# Refining an antibody against a thioredoxin-like protein

The target is a thioredoxin-like fold domain-containing protein from Ignavibacteria, possibly just one domain of it. The site spans a loop and a strand bearing hydrophobic side chains, bordered by polar and charged residues.

Target sequence: MNIILLITNHCNACARAREQLKDIQSNNPEINADIRHINSFEDKRIFITPAWIVNGELFAYGDIDRDKLISKTKLRKNAVH

Starting antibody Fv: VH: EVQLVESGGGLVQPGGSLRLSCAASEFTLSDYAMSWVRQAPGKGLEWVSVIGINGNTWYADSVKGRFTISRDNSKNTLYLQMNSLRAEDTGVYYCARIDHPGFEYWGQGTLVTVSS VL: DIQMTQSPSSLSASVGDRVTITCQASQDVISILNWYQQKPGKAPKLLIFDATKLQTGVPSRFSASGSGTDFTFTISSLQPEDIATYYCHQFRRIPLTFGQGTRLEIK

This is the structural model for those sequences.
């Protein structure tokens, strides 16, 4: 599962989102994550931050619902076992 | 407190032009995506345009090619240049700051009337 | 483009009634959907964001649910000050479309 967190400079909500991502990864080390400035992101239709891109699709803006995100990222792993 | 004040509305003939301004205070305008939303008399809300933090602009199909959203960071002011105005462009024009997750701050609006 | 369809277009209810408004998106908007209240002559006010979350300072009688394409907005006990038009609005995809609005009146 791949997460891209899009941020801007001088963004308090982005600072919270970074901490939220850090917490998510510490409990789910299999999650691959990348933090990018919004200006470097190829899909220019994403225009506000913080933006959570999960497997190439916009999942949420702002503070993340950790349980909803983790549930989505784990569905296939649970089915395999 | 965050304030948005629209100005520049008025009466104009079809085919005319107006420039709307939205003066922002208590925040740096270029740190946020900003939008124009309009409302025809007695009708619902219609999204018009957005300028993203990245400077990209997007328009509703009804105004594309006629309206230009822009900002002047030195004046902390958002603009909507409206050219080739039509009667259906008549309405109250709001500027709004886009917070995650939506339009949390709105101005009080400025009236544009396009009439012969 | 994503069309947002509200139901009903208007309704009348008595003080204390439970009021329900629905919103249907023509395409999946996940939970990137908001509800606004607009009183006559005033700018809209954000009530609900992310489909279900109450904006700060909004009374607890307001609530909302749904995800994907089907969304519901509820006033649990209607008050006189709730006379307004209510709009749903999707933020997933440009153009950022509103529902057509629901005008709420008190009997």
């Amino acid at each position: 599962m791949n997460i891209i967190l899009l941020i801007t400079n001088h963004c308090n909500a982005c600072a919270r989102a970074r901490e939220q991502l850090k917490d998510i990864q510490s409990n789910n080390p299999e999650i691959n994550a990348d933090i990018r400035h919004i200006n470097s992101f190829e899909d220019k239709r994403i225009f506000i931050t913080p933006a959570w891109i999960v497997n190439g699709e916009l999942f949420a803006y702002g503070d993340i619902d950790r349980d909803k995100l983790i549930s989505k990222t784990k569905l296939r792993k649970n089915a395999v076992h | 407190e965050v304030q948005l004040v629209e100005s520049g509305g008025g009466l104009v003939q079809p085919g005319g032009s107006l420039r709307l301004s939205c003066a922002a205070s208590e925040f740096t305008l270029s740190d946020y995506a900003m939008s124009w939303v309009r409302q025809a008399p007695g009708k619902g809300l219609e999204w018009v345009s957005v300028i993203g933090i990245n400077g990209n602009t997007w328009y509703a199909d009804s105004v594309k090619g006629r309206f230009t959203i822009s900002r002047d960071n030195s004046k902390n002011t958002l603009y909507l240049q409206m050219n080739s105005l039509r009667a259906e462009d008549t309405g109250v024009y709001y500027c709004a700051r886009i917070d995650h997750p939506g339009f949390e701050y709105w101005g009080q609006g400025t009236l544009v009337t396009v009439s012969s | 483009d994503i069309q947002m369809t509200q139901s009903p277009s208007s309704l009348s209810a008595s003080v204390g009634d439970r009021v329900t408004i629905t919103c249907q998106a023509s395409q999946d908007v996940i939970s990137i959907l908001n509800w606004y209240q607009q009183k006559p002559g005033k700018a809209p006010k954000l009530l609900i964001f992310d489909a279900t979350k109450l904006q700060t300072g909004v009374p607890s009688r307001f609530s909302a649910s749904g995800s994907g394409t089907d969304f519901t907005f509820t006033i649990s006990s209607l008050q006189p000050e709730d006379i307004a038009t209510y709009y749903c609005h999707q933020f997933r995809r440009i153009p950022l479309t509103f529902g057509q609005g629901t005008r709420l009146e008190i009997k």

Numbering runs sequentially along each chain. Residues marked heavy or light are the antibody's, and all others are the target's. Every structure and binding effect here is a computed estimate, not a measurement.

## Heavy alanine 33 to tyrosine, light serine 31 to proline

Heavy Ala33 rests against Phe47, and light Ser31 hydrogen-bonds to Lys68. Exchanging them for tyrosine and proline gives a worse predicted binder, with no reliable placement on the target. Tyrosine may crowd Phe47, and proline lacks serine's hydroxyl, but either could be responsible.

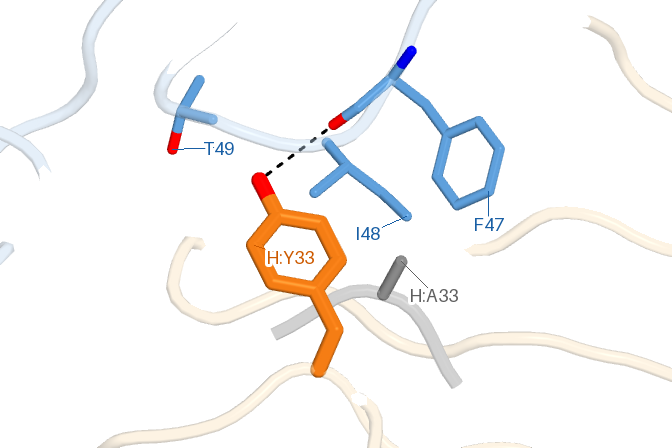
Heavy alanine 33 to tyrosine near Phe47, Ile48 and Thr49, with the old side chain gray, the new one orange and target residues blue. Throughout, dashed lines are the polar contacts of just the one model drawn; the text follows the consensus of the predictions, so the two can differ.

## Heavy asparagine 54 to glycine, light isoleucine 30 to asparagine

Heavy Asn54 grazes Asn39, Lys44 and Ile46, while light Ile30 lies against Phe59. Should both substitutions be made, recognition is expected to deteriorate. The modelled arrangement becomes uncertain. Glycine may loosen the heavy loop, and polar asparagine may suit Phe59 poorly.

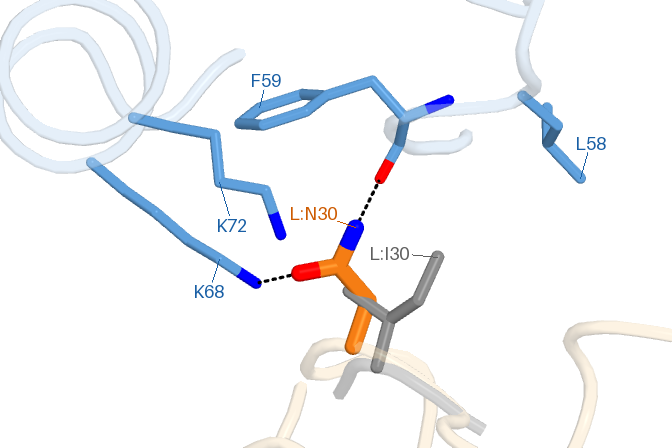
Light isoleucine 30 to asparagine near Leu58, Phe59, Lys68 and Lys72.

## Heavy isoleucine 53 to valine

Heavy Ile53 touches Thr8 and forms a backbone-to-backbone hydrogen bond with Phe47. If the antibody takes on valine, its predicted engagement is enhanced.

Valine keeps both interactions and adds Ile38 and Ile48, while heavy Asn54 gains a hydrogen bond to the Ile46 backbone. Shedding one carbon probably lets the loop settle closer. This candidate becomes the working design.

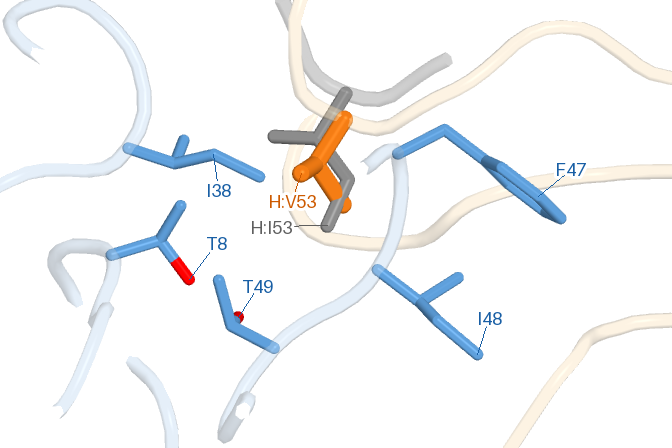
Heavy isoleucine 53 to valine among Thr8, Ile38, Phe47, Ile48 and Thr49.

## Light isoleucine 94 to tryptophan

Light Ile94 sits against Phe47. With tryptophan there, the antibody ends up binding far worse in the prediction.

Tryptophan contacts Phe47 and Arg45 and hydrogen-bonds to the Arg45 backbone. Heavy Ile98 also reaches Phe47, but heavy Pro101 loses Tyr61. The large ring may shift the whole fit, so added local contacts need not help.

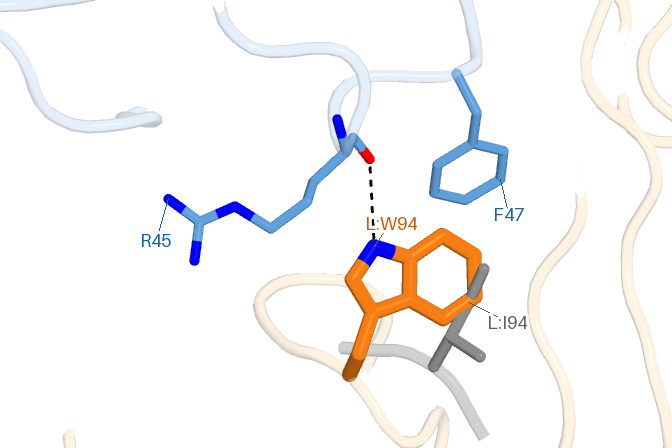
Light isoleucine 94 to tryptophan beside Arg45 and Phe47.

## Heavy aspartate 31 to asparagine, heavy valine 50 to isoleucine

Heavy Asp31 brushes His10, and heavy Val50 contacts Phe47. Predicted binding after these substitutions is worse than that of the working design.

Both contacts persist, but heavy Asn54 loses its Ile46 hydrogen bond and heavy Trp58 leaves Arg45. Isoleucine's extra bulk may displace the loop, though the lost charge could also matter.

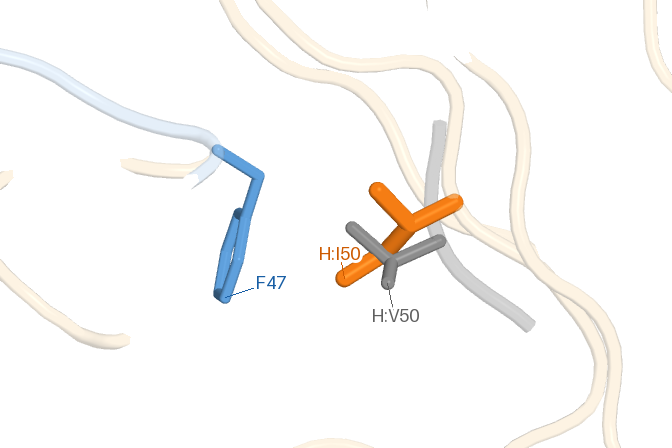
Heavy valine 50 to isoleucine beside Phe47.

## Heavy asparagine 54 to phenylalanine, light serine 31 to isoleucine

Heavy Asn54 now hydrogen-bonds to the Lys44 and Ile46 backbones, and light Ser31 to Lys68. Two hydrophobic replacements yield a far worse predicted binder, without a dependable docking position. Neither new side chain can hydrogen-bond, a plausible cause.

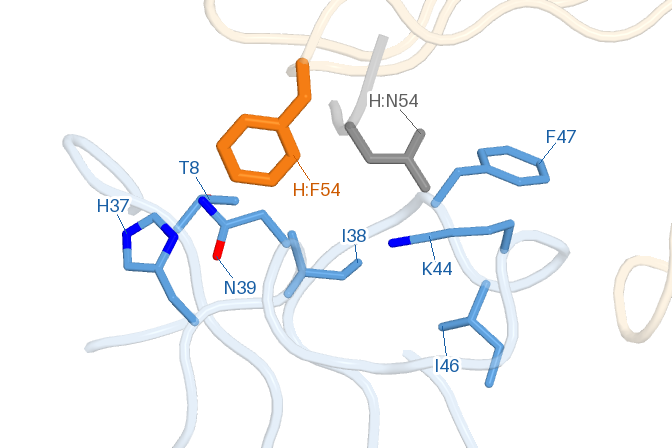
Heavy asparagine 54 to phenylalanine near Ile38, Asn39, Lys44 and Ile46.

## Heavy tryptophan 58 to valine, light isoleucine 32 to tryptophan

Heavy Trp58 covers Lys44, Arg45 and Phe47, while light Ile32 meets Leu58 and Tyr61. Should the first shrink and the second grow, recognition is predicted to deteriorate sharply. No convincing complex emerges. Valine may leave a gap, while tryptophan may overfill the space along the strand.

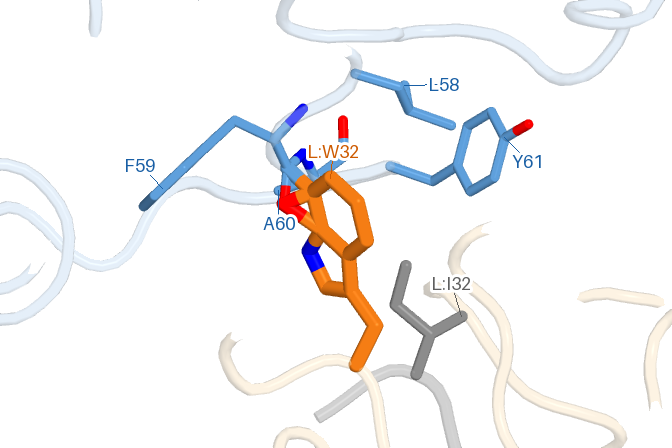
Light isoleucine 32 to tryptophan beside Leu58, Phe59, Ala60 and Tyr61.

## Light isoleucine 32 to phenylalanine, light leucine 96 to phenylalanine

Light Ile32 lies against Leu58 and Tyr61, and light Leu96 against Phe47. If both become phenylalanine, modelled engagement is severely impaired. The antibody's position is again unresolved. Rigid rings may not fit where branched side chains do, although neither is tested alone.

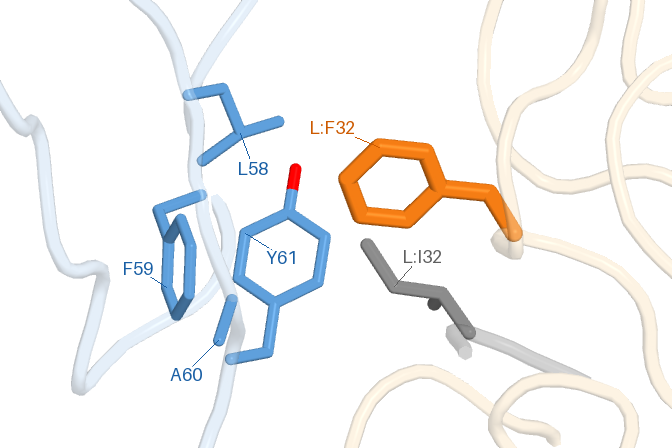
Light isoleucine 32 to phenylalanine beside Leu58, Phe59, Ala60 and Tyr61.

## Heavy glycine 52 to valine, heavy proline 101 to phenylalanine

Heavy Gly52 just reaches Phe47, and heavy Pro101 contacts Tyr61. With both enlarged, the antibody is expected to bind far worse, and its placement is unreliable. Glycine may leave essential room for Phe47, and proline may hold its own loop in shape.

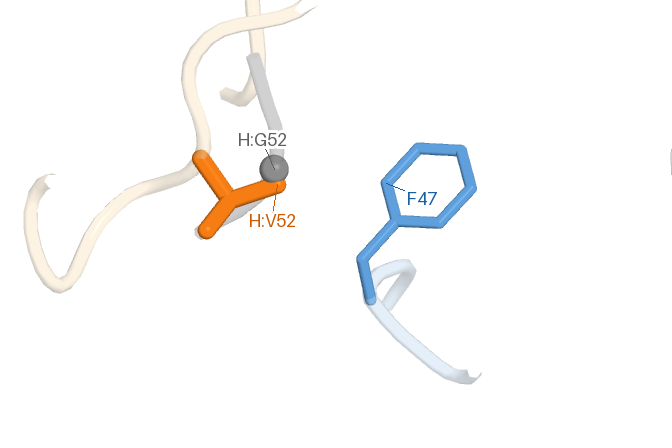
Heavy glycine 52 to valine beside Phe47.

## Heavy asparagine 54 to glutamine, light isoleucine 30 to serine

Heavy Asn54 bonds to the Lys44 and Ile46 backbones, while light Ile30 now only skims Leu58 and Phe59. Computed binding after these substitutions falls far below that of the working design.

Glutamine lies against Ile38 and Asn39 instead, and serine grazes Phe59. Light Arg92 gains a hydrogen bond to the Leu58 backbone, but heavy Val53 loses Ile38 and its backbone bond with Phe47. Asparagine's exact length may matter as much as its amide.

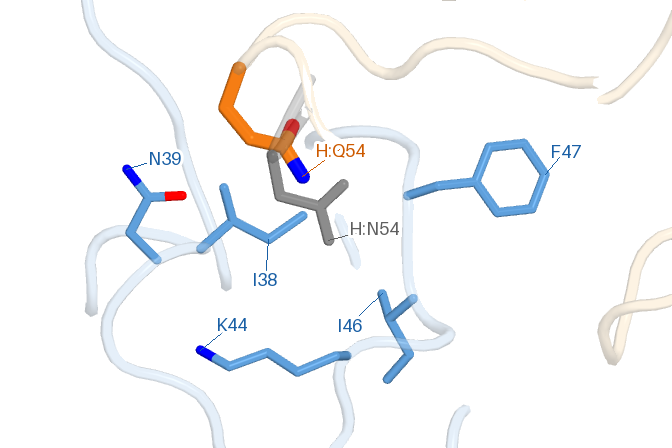
Heavy asparagine 54 to glutamine near Ile38, Asn39, Lys44, Ile46 and Phe47.

## Heavy tyrosine 32 to histidine, light isoleucine 30 to valine

Heavy Tyr32 has no consistent target contact, and light Ile30 skims Leu58 and Phe59. Histidine and valine together make a better predicted binder.

Histidine stays off the target, while valine settles against Phe59. Light Ile32 adds Ala60, light Asp50 gains a backbone hydrogen bond to Lys68, and light Arg92 forms a salt bridge with Glu57. A compact hydrophobic residue may seat the light chain better, though histidine could help indirectly. Both substitutions enter the working design.

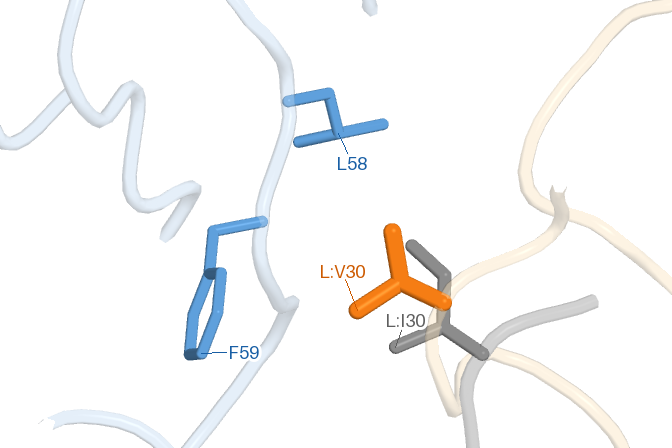
Light isoleucine 30 to valine beside Leu58 and Phe59.

## Heavy glycine 52 to phenylalanine, light phenylalanine 91 to glycine

Heavy Gly52 borders Phe47, while light Phe91 contacts Phe47, Ile48 and Tyr61. Should they trade side chains, recognition is expected to deteriorate greatly. The model finds no trustworthy arrangement, perhaps because one substitution crowds the interface and the other hollows it out.

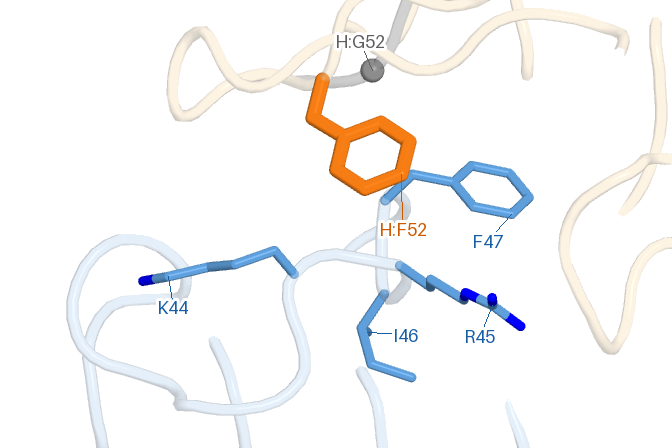
Heavy glycine 52 to phenylalanine near Lys44, Arg45, Ile46 and Phe47.

## Heavy glycine 52 to methionine, light arginine 92 to tyrosine

Heavy Gly52 grazes Phe47. Light Arg92 pairs with Glu57, rests on Leu58 and hydrogen-bonds to its backbone. If the antibody takes on both substitutions, predicted engagement is greatly impaired.

Methionine contacts Phe47, but heavy Val53 loses Thr8 and its Phe47 backbone bond, and heavy Asn54 loses its Ile46 bond. Tyrosine keeps only the nonpolar contact with Leu58. Crowding and the lost salt bridge may both contribute.

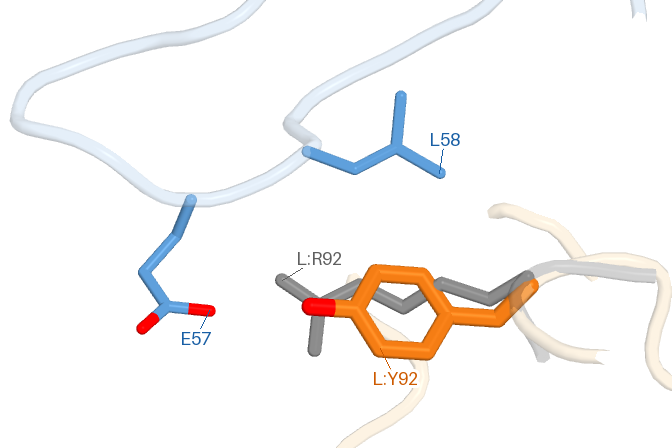
Light arginine 92 to tyrosine beside Glu57 and Leu58.

## Heavy tryptophan 58 to phenylalanine

Heavy Trp58 spans Lys44, Arg45 and Phe47. With phenylalanine, the antibody is modelled as binding about as well as before.

The smaller ring keeps all three partners, although heavy Asn54 loses its Ile46 bond. Given the earlier valine candidate, an aromatic face may be what counts. The working design keeps tryptophan.

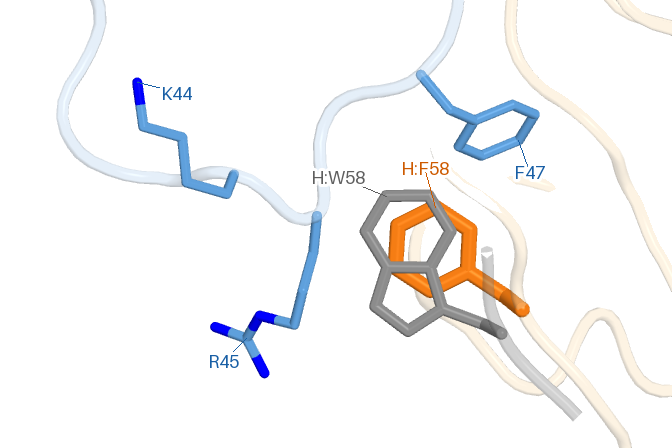
Heavy tryptophan 58 to phenylalanine beside Lys44, Arg45 and Phe47.

## Heavy threonine 57 to isoleucine, light phenylalanine 91 to histidine

Heavy Thr57 makes no lasting target contact, while light Phe91 touches Phe47, Ile48 and Tyr61. Predicted binding after these substitutions is better than that of the working design.

Isoleucine also stays off the target, histidine retains only Tyr61, and light Ile94 gains Arg45. These contacts do not readily explain the gain or assign it to either substitution. Both are carried forward.

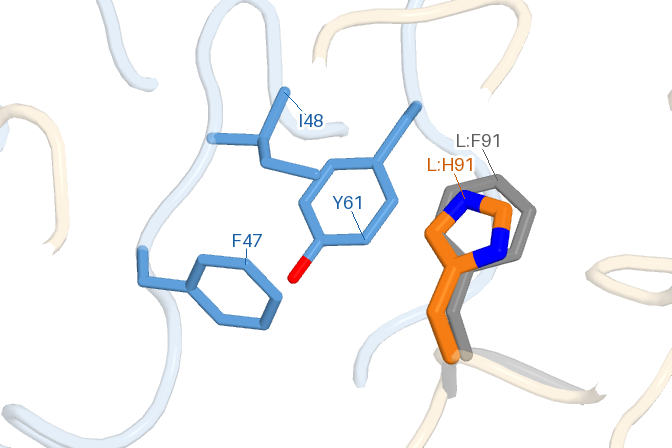
Light phenylalanine 91 to histidine near Phe47, Ile48 and Tyr61.

## Heavy aspartate 99 to valine, light valine 30 to isoleucine

Heavy Asp99 brushes Ile48, and light Val30 rests on Phe59. Replacing both gives a far worse predicted binder.

The new valine makes no stable contact, while isoleucine keeps Phe59. Heavy Pro101 replaces heavy His100 against Tyr61, and light Arg92 no longer lies against Leu58. Aspartate may help shape the heavy loop, but the return to isoleucine could also contribute.

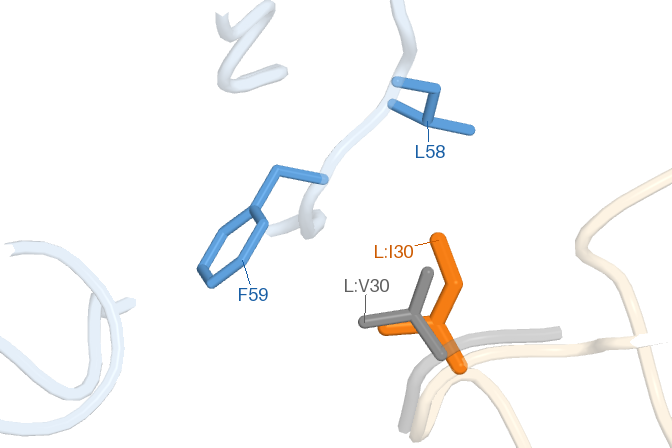
Light valine 30 to isoleucine beside Leu58 and Phe59.

## The resulting design

The best design carries heavy His32, Val53 and Ile57 with light Val30 and His91. It is predicted to bind far better than the starting antibody, with a confidently modelled interface.

Final sequence: VH: EVQLVESGGGLVQPGGSLRLSCAASEFTLSDHAMSWVRQAPGKGLEWVSVIGVNGNIWYADSVKGRFTISRDNSKNTLYLQMNSLRAEDTGVYYCARIDHPGFEYWGQGTLVTVSS VL: DIQMTQSPSSLSASVGDRVTITCQASQDVVSILNWYQQKPGKAPKLLIFDATKLQTGVPSRFSASGSGTDFTFTISSLQPEDIATYYCHQHRRIPLTFGQGTRLEIK

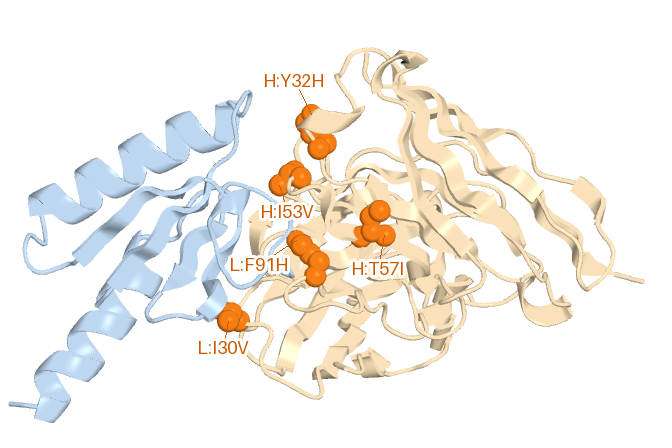
The final complex, with the target pale blue, the antibody pale orange and side chains that differ from the start as orange spheres.

## What this target wants

The predictions favor a snug hydrophobic pocket for Phe47, built from heavy Ala33, Val50 and Ile98 and light Ile94 and Leu96, with an aromatic ring at heavy 58. Alongside it, they favor heavy Gly52 for room, Val53 for close packing and backbone pairing, and Asn54 for hydrogen bonds to the target's loop.

Along the strand, they favor compact hydrophobic residues at light 30 and 32, with histidines at light 91 and heavy 100 against Tyr61. Polar partners complete the edge: light Ser31 for Lys68 and light Arg92 for Glu57.

The predictions argue against adding bulk around Phe47 or at light 32, and against removing those polar partners. Most of this evidence comes from paired substitutions, so the overall pattern is firmer than the verdict on any one position.